# Three Loops on a Thioesterase: A Nanobody Interface, Replacement by Replacement

A single phenylalanine, carried on a helix, is the only aromatic residue in a site otherwise made of small, aliphatic and charged side chains. The site belongs to the medium/long-chain acyl-CoA thioesterase YigI from Chrysiogenaceae, and the binder set against it is a nanobody. All structures here are computer models, and every change in binding was judged by a structure predictor's own confidence in the interface, never by a laboratory measurement.

Target sequence: MDTAPYLSRIADRQPGANPLMDFLQIEPVKMGPQEVQFCLRSSGDLAQGAGLVGGGILATLADEAMAHLCLFHLGDGKATVTVELTMRYLKPAMPGDTLIGRAFPVKMGRTIMHVEAEVLRERDNECLARSQAVFMAVGK

Starting nanobody: QVQLQESGGGLVQAGGSLRLSCAASGNNFSELYVGWYRQAPGKEREFVAGIFRGSIDYADSVKGRFTISRDNAKNTVYLQMNSLKPEDTAVYYCAALDFEYLRRYWGQGTQVTVSS

Computed backbone of the complex, before any changes:
């Protein structure tokens, strides 16, 4: 993966740079080696059968934020894959909420990266979920 | 706030070389994505090369001829342009992207003219 052009396209919010982020309306707020923040403006299309934003949506927001943090740590030509992701859901997210995924490094190796994240409700910064994950560098 | 100043442009014969410099002021130079862009008369500005920490990218039209590099001690990014062709004639701009604030800053540009 050509990391610099990819991250530049994400920063510019260019359509097609990350189709998953386009589909879920996930956008960057800030990116760097010590923190990545992404936001997601939720809608009724993301509601599950009980009318809450699906827990998998929060997990996807956290996973994308942590993956991009890993990309800032990795060198040229490397991509990353999620090896393990754990979510602890603390409070429900409602359609119409804007969610903030914040990712932080825990231990950043050359091949294995331990990261954590939280998902906040933007309007009051209430923590809706916490996450921990392991990522692995792939490529040359 | 990041301010950029390009230098090193000029007139050169086809097949020749030039080295452009982009001096940056401000903090966090090592964390900026710095790129070179160019705009020929009557054309849109196009990407030439970019560098972010150890990650480098080139437009296909310049691969193998141009080399981007960075000197963090001097807060400067260089573009070494070899085997220049008349179609490389353009105003070359340096740009810096600050990922923390999602902002791109531009230099004033430097003219490169490659004669036949």

Both chains are numbered sequentially, so nanobody positions do not follow an antibody numbering scheme.

The phenylalanine is target F72. Around it lie the target's A4, P5, L7, S8, A11 and D12 in helices, P28 to M31 in strands, and D2, P33 and D76 in loops. In the starting model, binder Y33 (CDR1) and F52 (CDR2) rested on the helices, while L97, F99 and L102 (CDR3) filled the space between helix and strand. Binder E100 and R104 paired with target K30 and D12. Binder D57, less comfortably, sat near target D2, another negative charge.

## The helix side: CDR1 and CDR2

The first design carried Y33S/F52W/S55I/D57M. It was predicted to bind more weakly than the template, which stayed unchanged. Y33 had touched target A4 and S8, F52 had covered A4, L7 and F72, and S55 had hydrogen-bonded to D76 and to the backbone of A4. The model could not place the new side chains reliably, so only the old contacts can be read. Isoleucine's side chain cannot hydrogen-bond as serine's does, which may have contributed, but four replacements came together.

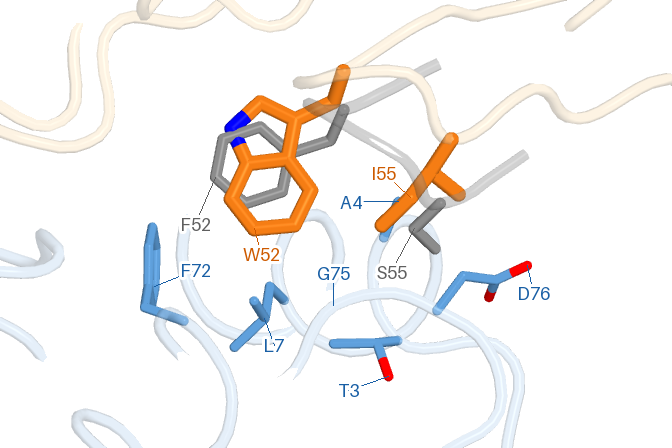
Close-up of S55I and F52W near target T3, A4, L7, F72, G75 and D76, with the old side chains gray, the new ones orange and the target blue. Each close-up shows one of several predicted models, with close polar atoms joined by dashes; some don't hold up in repeat predictions, and the text doesn't count them.

The next design made one replacement, Y33W. The predicted effect was strongly negative, and the template kept its tyrosine. Here the loss belongs to one position: Y33 lay against target A4 and S8, and no dependable placement emerged for tryptophan. Tryptophan is bulkier, so crowding against the helix is a reasonable inference.

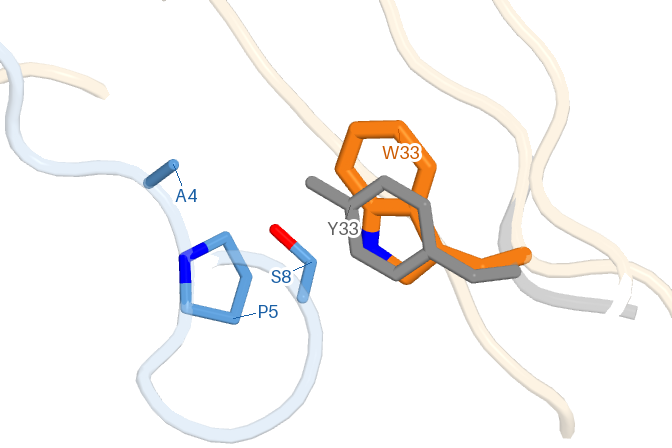
Close-up of Y33W near target A4, P5 and S8.

## CDR3 between helix and strand

F52V/F99Y came next, and the modelled interface deteriorated badly; neither replacement was kept. F99 had the widest reach in the binder, touching target L7, S8, A11, M31 and F72, with a backbone-to-backbone hydrogen bond to M31. F52 had covered A4, L7 and F72. Neither new side chain was placed with confidence. Tyrosine adds a polar hydroxyl in mostly nonpolar surroundings, a possible cost, though valine's smaller surface at 52 cannot be ruled out.

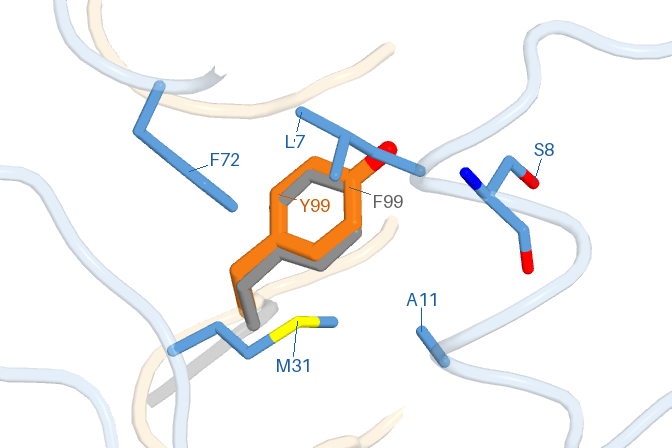
Close-up of F99Y near target L7, S8, A11, M31 and F72.

The design with Y33W/F52Y/F99N/L102Y was also predicted to be strongly deleterious, and the template stood. Besides the contacts already described for positions 33, 52 and 99, it altered L102, which had rested on target A11, P28 and V29. No reliable new contacts could be read. Asparagine is small and polar where F99 had offered a broad aromatic face, which probably hurt. Y33W had already failed alone, so this result says little about F52Y.

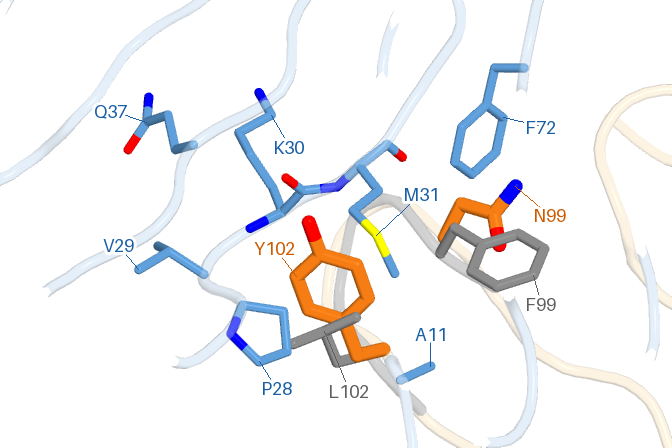
Close-up of L102Y and F99N, laid onto the earlier design's pose, near target A11, P28, V29, K30, M31, Q37 and F72.

F52N/S55D/L97Y/R104Y followed, with a large predicted loss and no change to the template. L97 had nestled against target S8 and A11, while R104 had hydrogen-bonded to S8 and formed a salt bridge with D12. The replacements had no trustworthy placement. Tyrosine carries no positive charge to answer D12, a likely part of the loss, although the other three changes may share it.

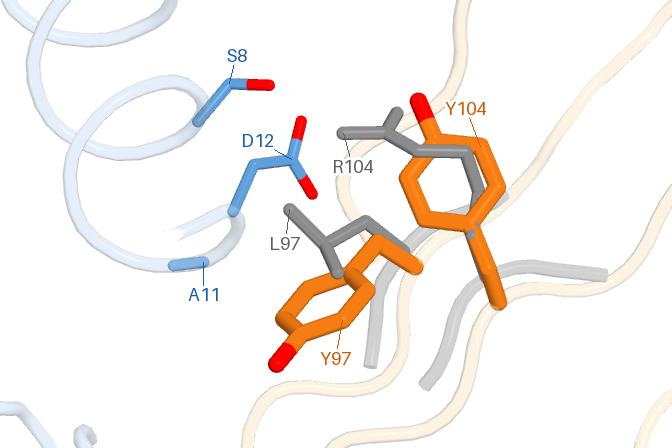
Close-up of R104Y and L97Y, laid onto the earlier design's pose, near target S8, A11 and D12.

## CDR2 and its neighbors

The design F52Y/D57H was predicted to bind much more tightly, and both replacements entered the template. Y52 kept its contact with target A4 and F72 but gave up L7. H57 still touched P5, without the negative charge that D57 had held close to D2. Elsewhere, L102 reached M31, while the side chains of R53 and S55 lost their hydrogen bonds to the backbones of F72 and A4. Relief of the like-charge clash is a plausible reason for the gain, but the pair was not separated.

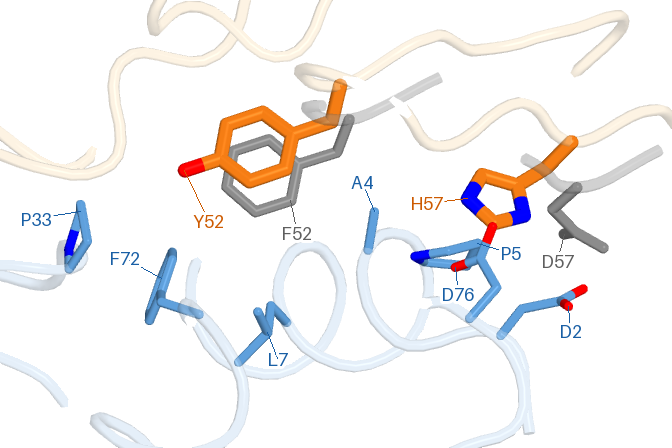
Close-up of F52Y and D57H near target D2, A4, P5, L7, P33, F72 and D76.

On this template, Y52R/S55P/L97E/L102F brought a large predicted loss and was not carried forward. It altered Y52 beside target A4 and F72, S55 hydrogen-bonded to D76, L97 against S8 and A11, and L102 along A11, P28, V29 and M31. The model gave no settled position for any newcomer. Glutamate puts a charge where leucine had met A11, which may be one source of trouble among four.

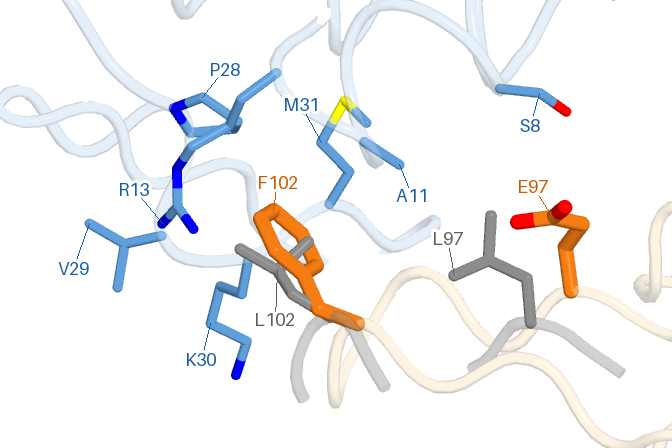
Close-up of L102F and L97E near target S8, A11, R13, P28, V29, K30 and M31.

Y33E/S55K/L97F/L102Y fared no better: the modelled interface again deteriorated sharply, and the template held. The same contacts at 55, 97 and 102 were disturbed, along with Y33's touch on target A4 and S8, and the new arrangement could not be resolved. Glutamate at 33 sets a charge against a small, uncharged patch, a plausible penalty that cannot be isolated here.

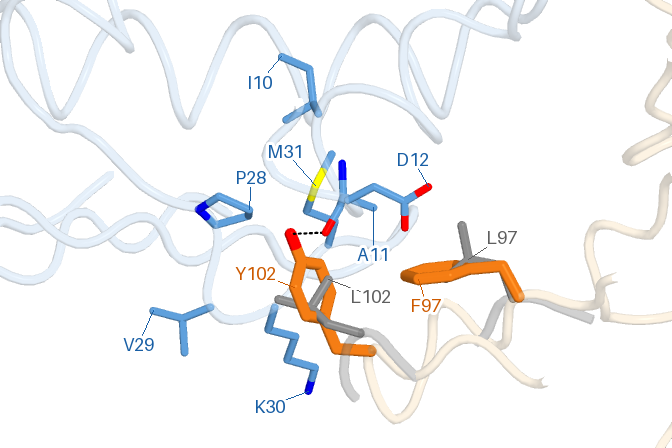
Close-up of L102Y and L97F near target I10, A11, D12, P28, V29, K30 and M31.

With R53K/L97A, the predicted effect was strongly negative, and neither replacement was retained. R53 had by now only a marginal contact with target P33, whereas L97 lay against S8 and A11. Neither replacement was confidently placed. Alanine offers much less nonpolar surface than leucine, so the change at 97 is the likelier culprit, though the two were not tested apart.

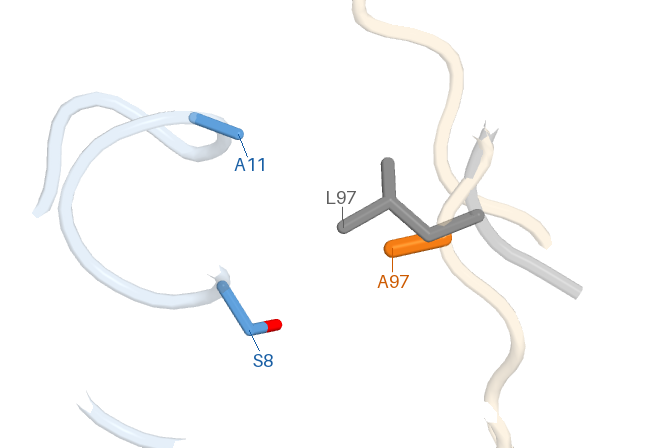
Close-up of L97A near target S8 and A11.

## The strand from P28 to M31

L102I was made alone. It was predicted to be beneficial, and isoleucine joined the template. L102 had touched target A11, P28, V29 and M31; I102 kept all four and added K30. The backbone hydrogen bond between binder E100 and target M31 disappeared from the model. The two side chains match in size and polarity, so the different branching of isoleucine probably suits the strand better.

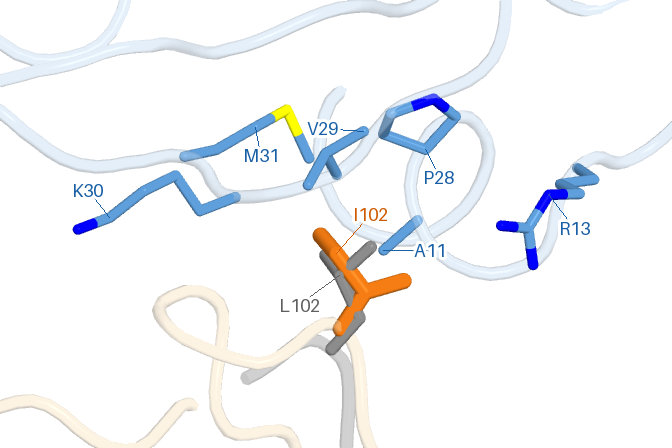
Close-up of L102I near target A11, R13, P28, V29, K30 and M31.

## The outer parts of CDR1 and CDR2

N28S, another single replacement, was predicted to be neutral, so the template kept N28. Neither asparagine nor serine had a steady contact with the target. Binder E100 did settle against target K30 in this model, but without a clear change in predicted binding. Distance from the target is explanation enough.

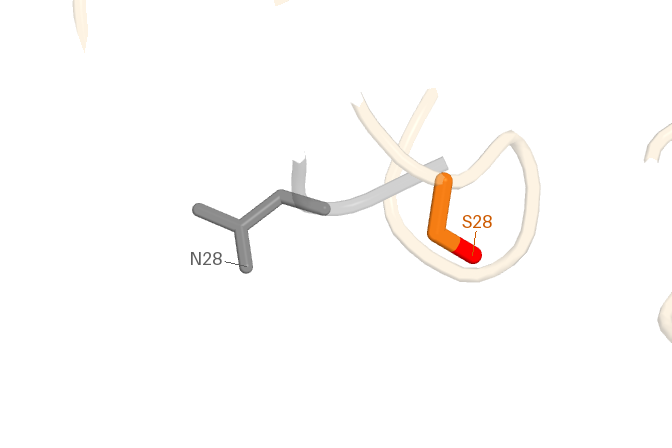
Close-up of N28S, with no target residue close enough to be drawn.

N28S/L32F/I56T/H57Y gave a predicted gain, and all four replacements entered the template. Positions 28 and 32 made no steady target contact before or after, and I56 lost only a marginal touch on D76. H57 had met target D2 and P5 and hydrogen-bonded to D76; Y57 kept all of that and added contact with A4 and D76. E100 also rested on K30 and regained its backbone hydrogen bond with M31. Tyrosine's larger aromatic surface is the most visible candidate for the improvement, but the other changes cannot be excluded.

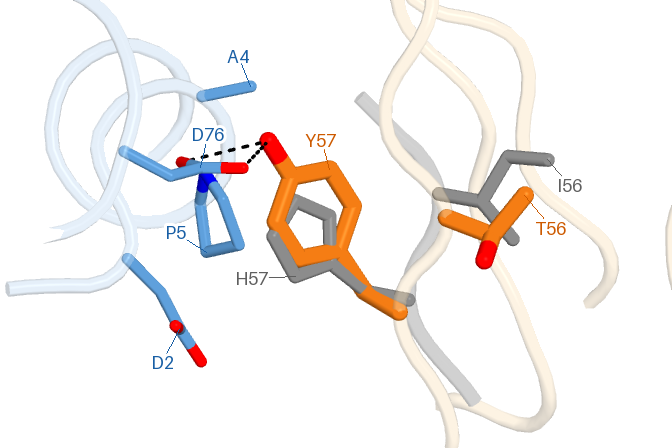
Close-up of H57Y and I56T near target D2, A4, P5 and D76.

## Across the loops together

R53L/Y101I left predicted binding essentially level, and the template was not altered. R53 lost its faint touch on target P33, and I101 kept the equally faint touch on V29 that Y101 had made. Meanwhile E100 formed a salt bridge with K30 in place of its looser contact, and R104's side chain gained a hydrogen bond to the backbone of S8. Those apparent gains brought no predicted advantage, and the contacts do not explain why.

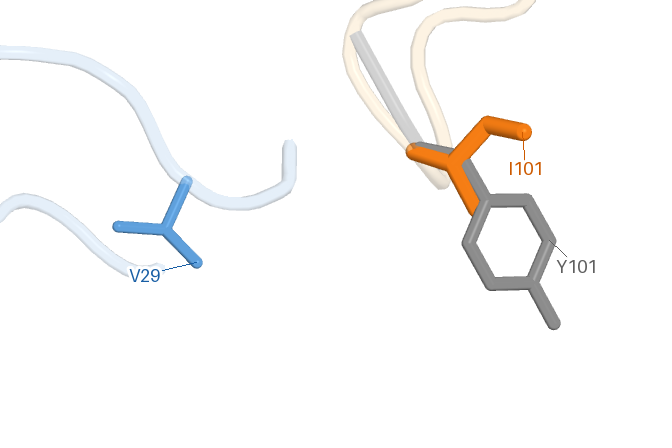
Close-up of Y101I near target V29.

Y52R/Y57F/I102V/R104K was predicted to bind far more weakly, so the template stood. This time the new contacts could be read. R52 kept target A4 but lost F72; F57 kept its neighbors but lost the hydrogen bond to D76; V102 no longer reached M31. K104 held its salt bridge with D12 but lost the hydrogen bond to S8. F99 also came away from A11, and E100 from K30. The loss probably reflects many small retreats, with no single one identifiable as decisive.

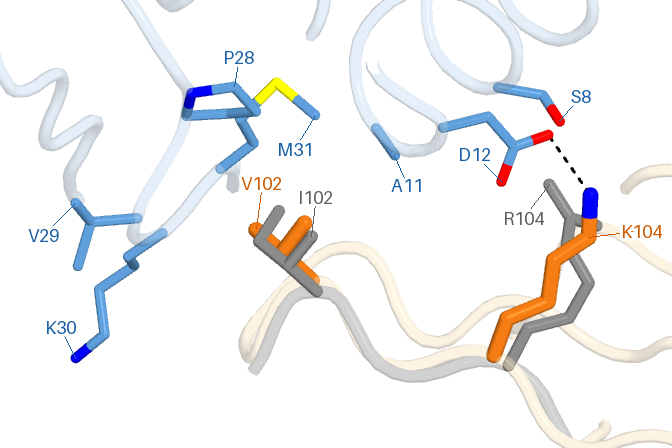
Close-up of I102V and R104K near target S8, A11, D12, P28, V29, K30 and M31.

Y33I/Y52K/F99M/I102V also carried a large predicted loss, and none of it was adopted. It changed Y33 on target A4 and S8, Y52 on A4 and F72, F99 at the center of its five-residue cluster, and I102 along the strand. No replacement was placed reliably. Methionine has no aromatic ring to replace F99's, one probable weakness among four changes.

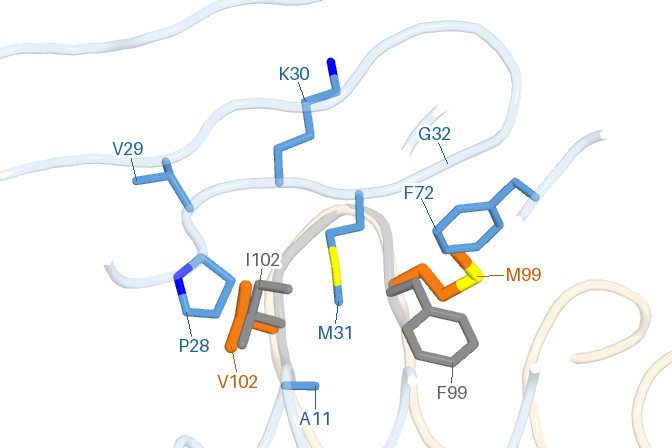
Close-up of F99M and I102V, laid onto the earlier design's pose, near target A11, P28, V29, K30, M31, G32 and F72.

The best design overall therefore carries N28S/L32F/F52Y/I56T/D57Y/L102I relative to the start, and is predicted to bind much more tightly than it.

Final nanobody: QVQLQESGGGLVQAGGSLRLSCAASGNSFSEFYVGWYRQAPGKEREFVAGIYRGSTYYADSVKGRFTISRDNAKNTVYLQMNSLKPEDTAVYYCAALDFEYIRRYWGQGTQVTVSS

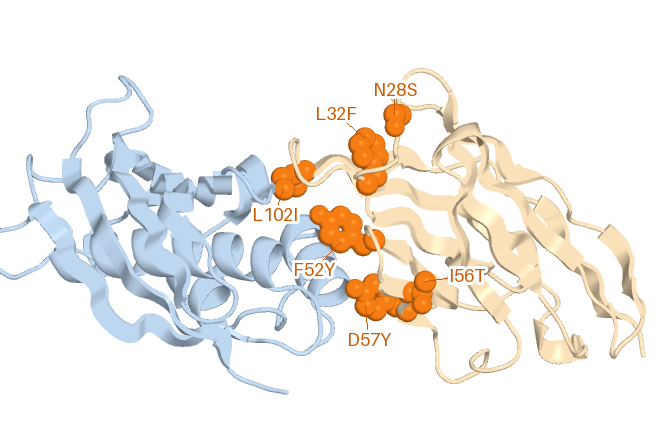
The whole final complex, with the target pale blue, the binder pale orange and the side chains that differ from the start shown as orange spheres.

## What this target wants from a binder

The predictions favor an aromatic and aliphatic core ringed by a few well-matched polar contacts. At binder position 33, tyrosine suits target A4 and S8; tryptophan failed there alone, and serine, glutamate and isoleucine failed in company. At 52, tyrosine facing A4 and F72 belongs to the best design, while arginine, lysine, asparagine and valine appeared only in losing combinations.

In CDR3, leucine at 97 and phenylalanine at 99 were never improved upon, though every replacement at either position was tested alongside others. Position 102 gives the clearest positive lesson: isoleucine beat leucine by itself. Valine and the larger aromatics there appeared only in designs that lost.

For the polar contacts, the predictions favor keeping serine at 55 and arginine at 104, opposite D76 and D12, with the caveat that their replacements were always grouped. E100, near K30, was never varied. At 57, avoid a negative charge beside D2; an aromatic residue that can also hydrogen-bond to D76 looks the better choice, with tyrosine in the final design. Positions 28, 53 and 101, at the margins, seem to matter little, so effort is better spent on the core.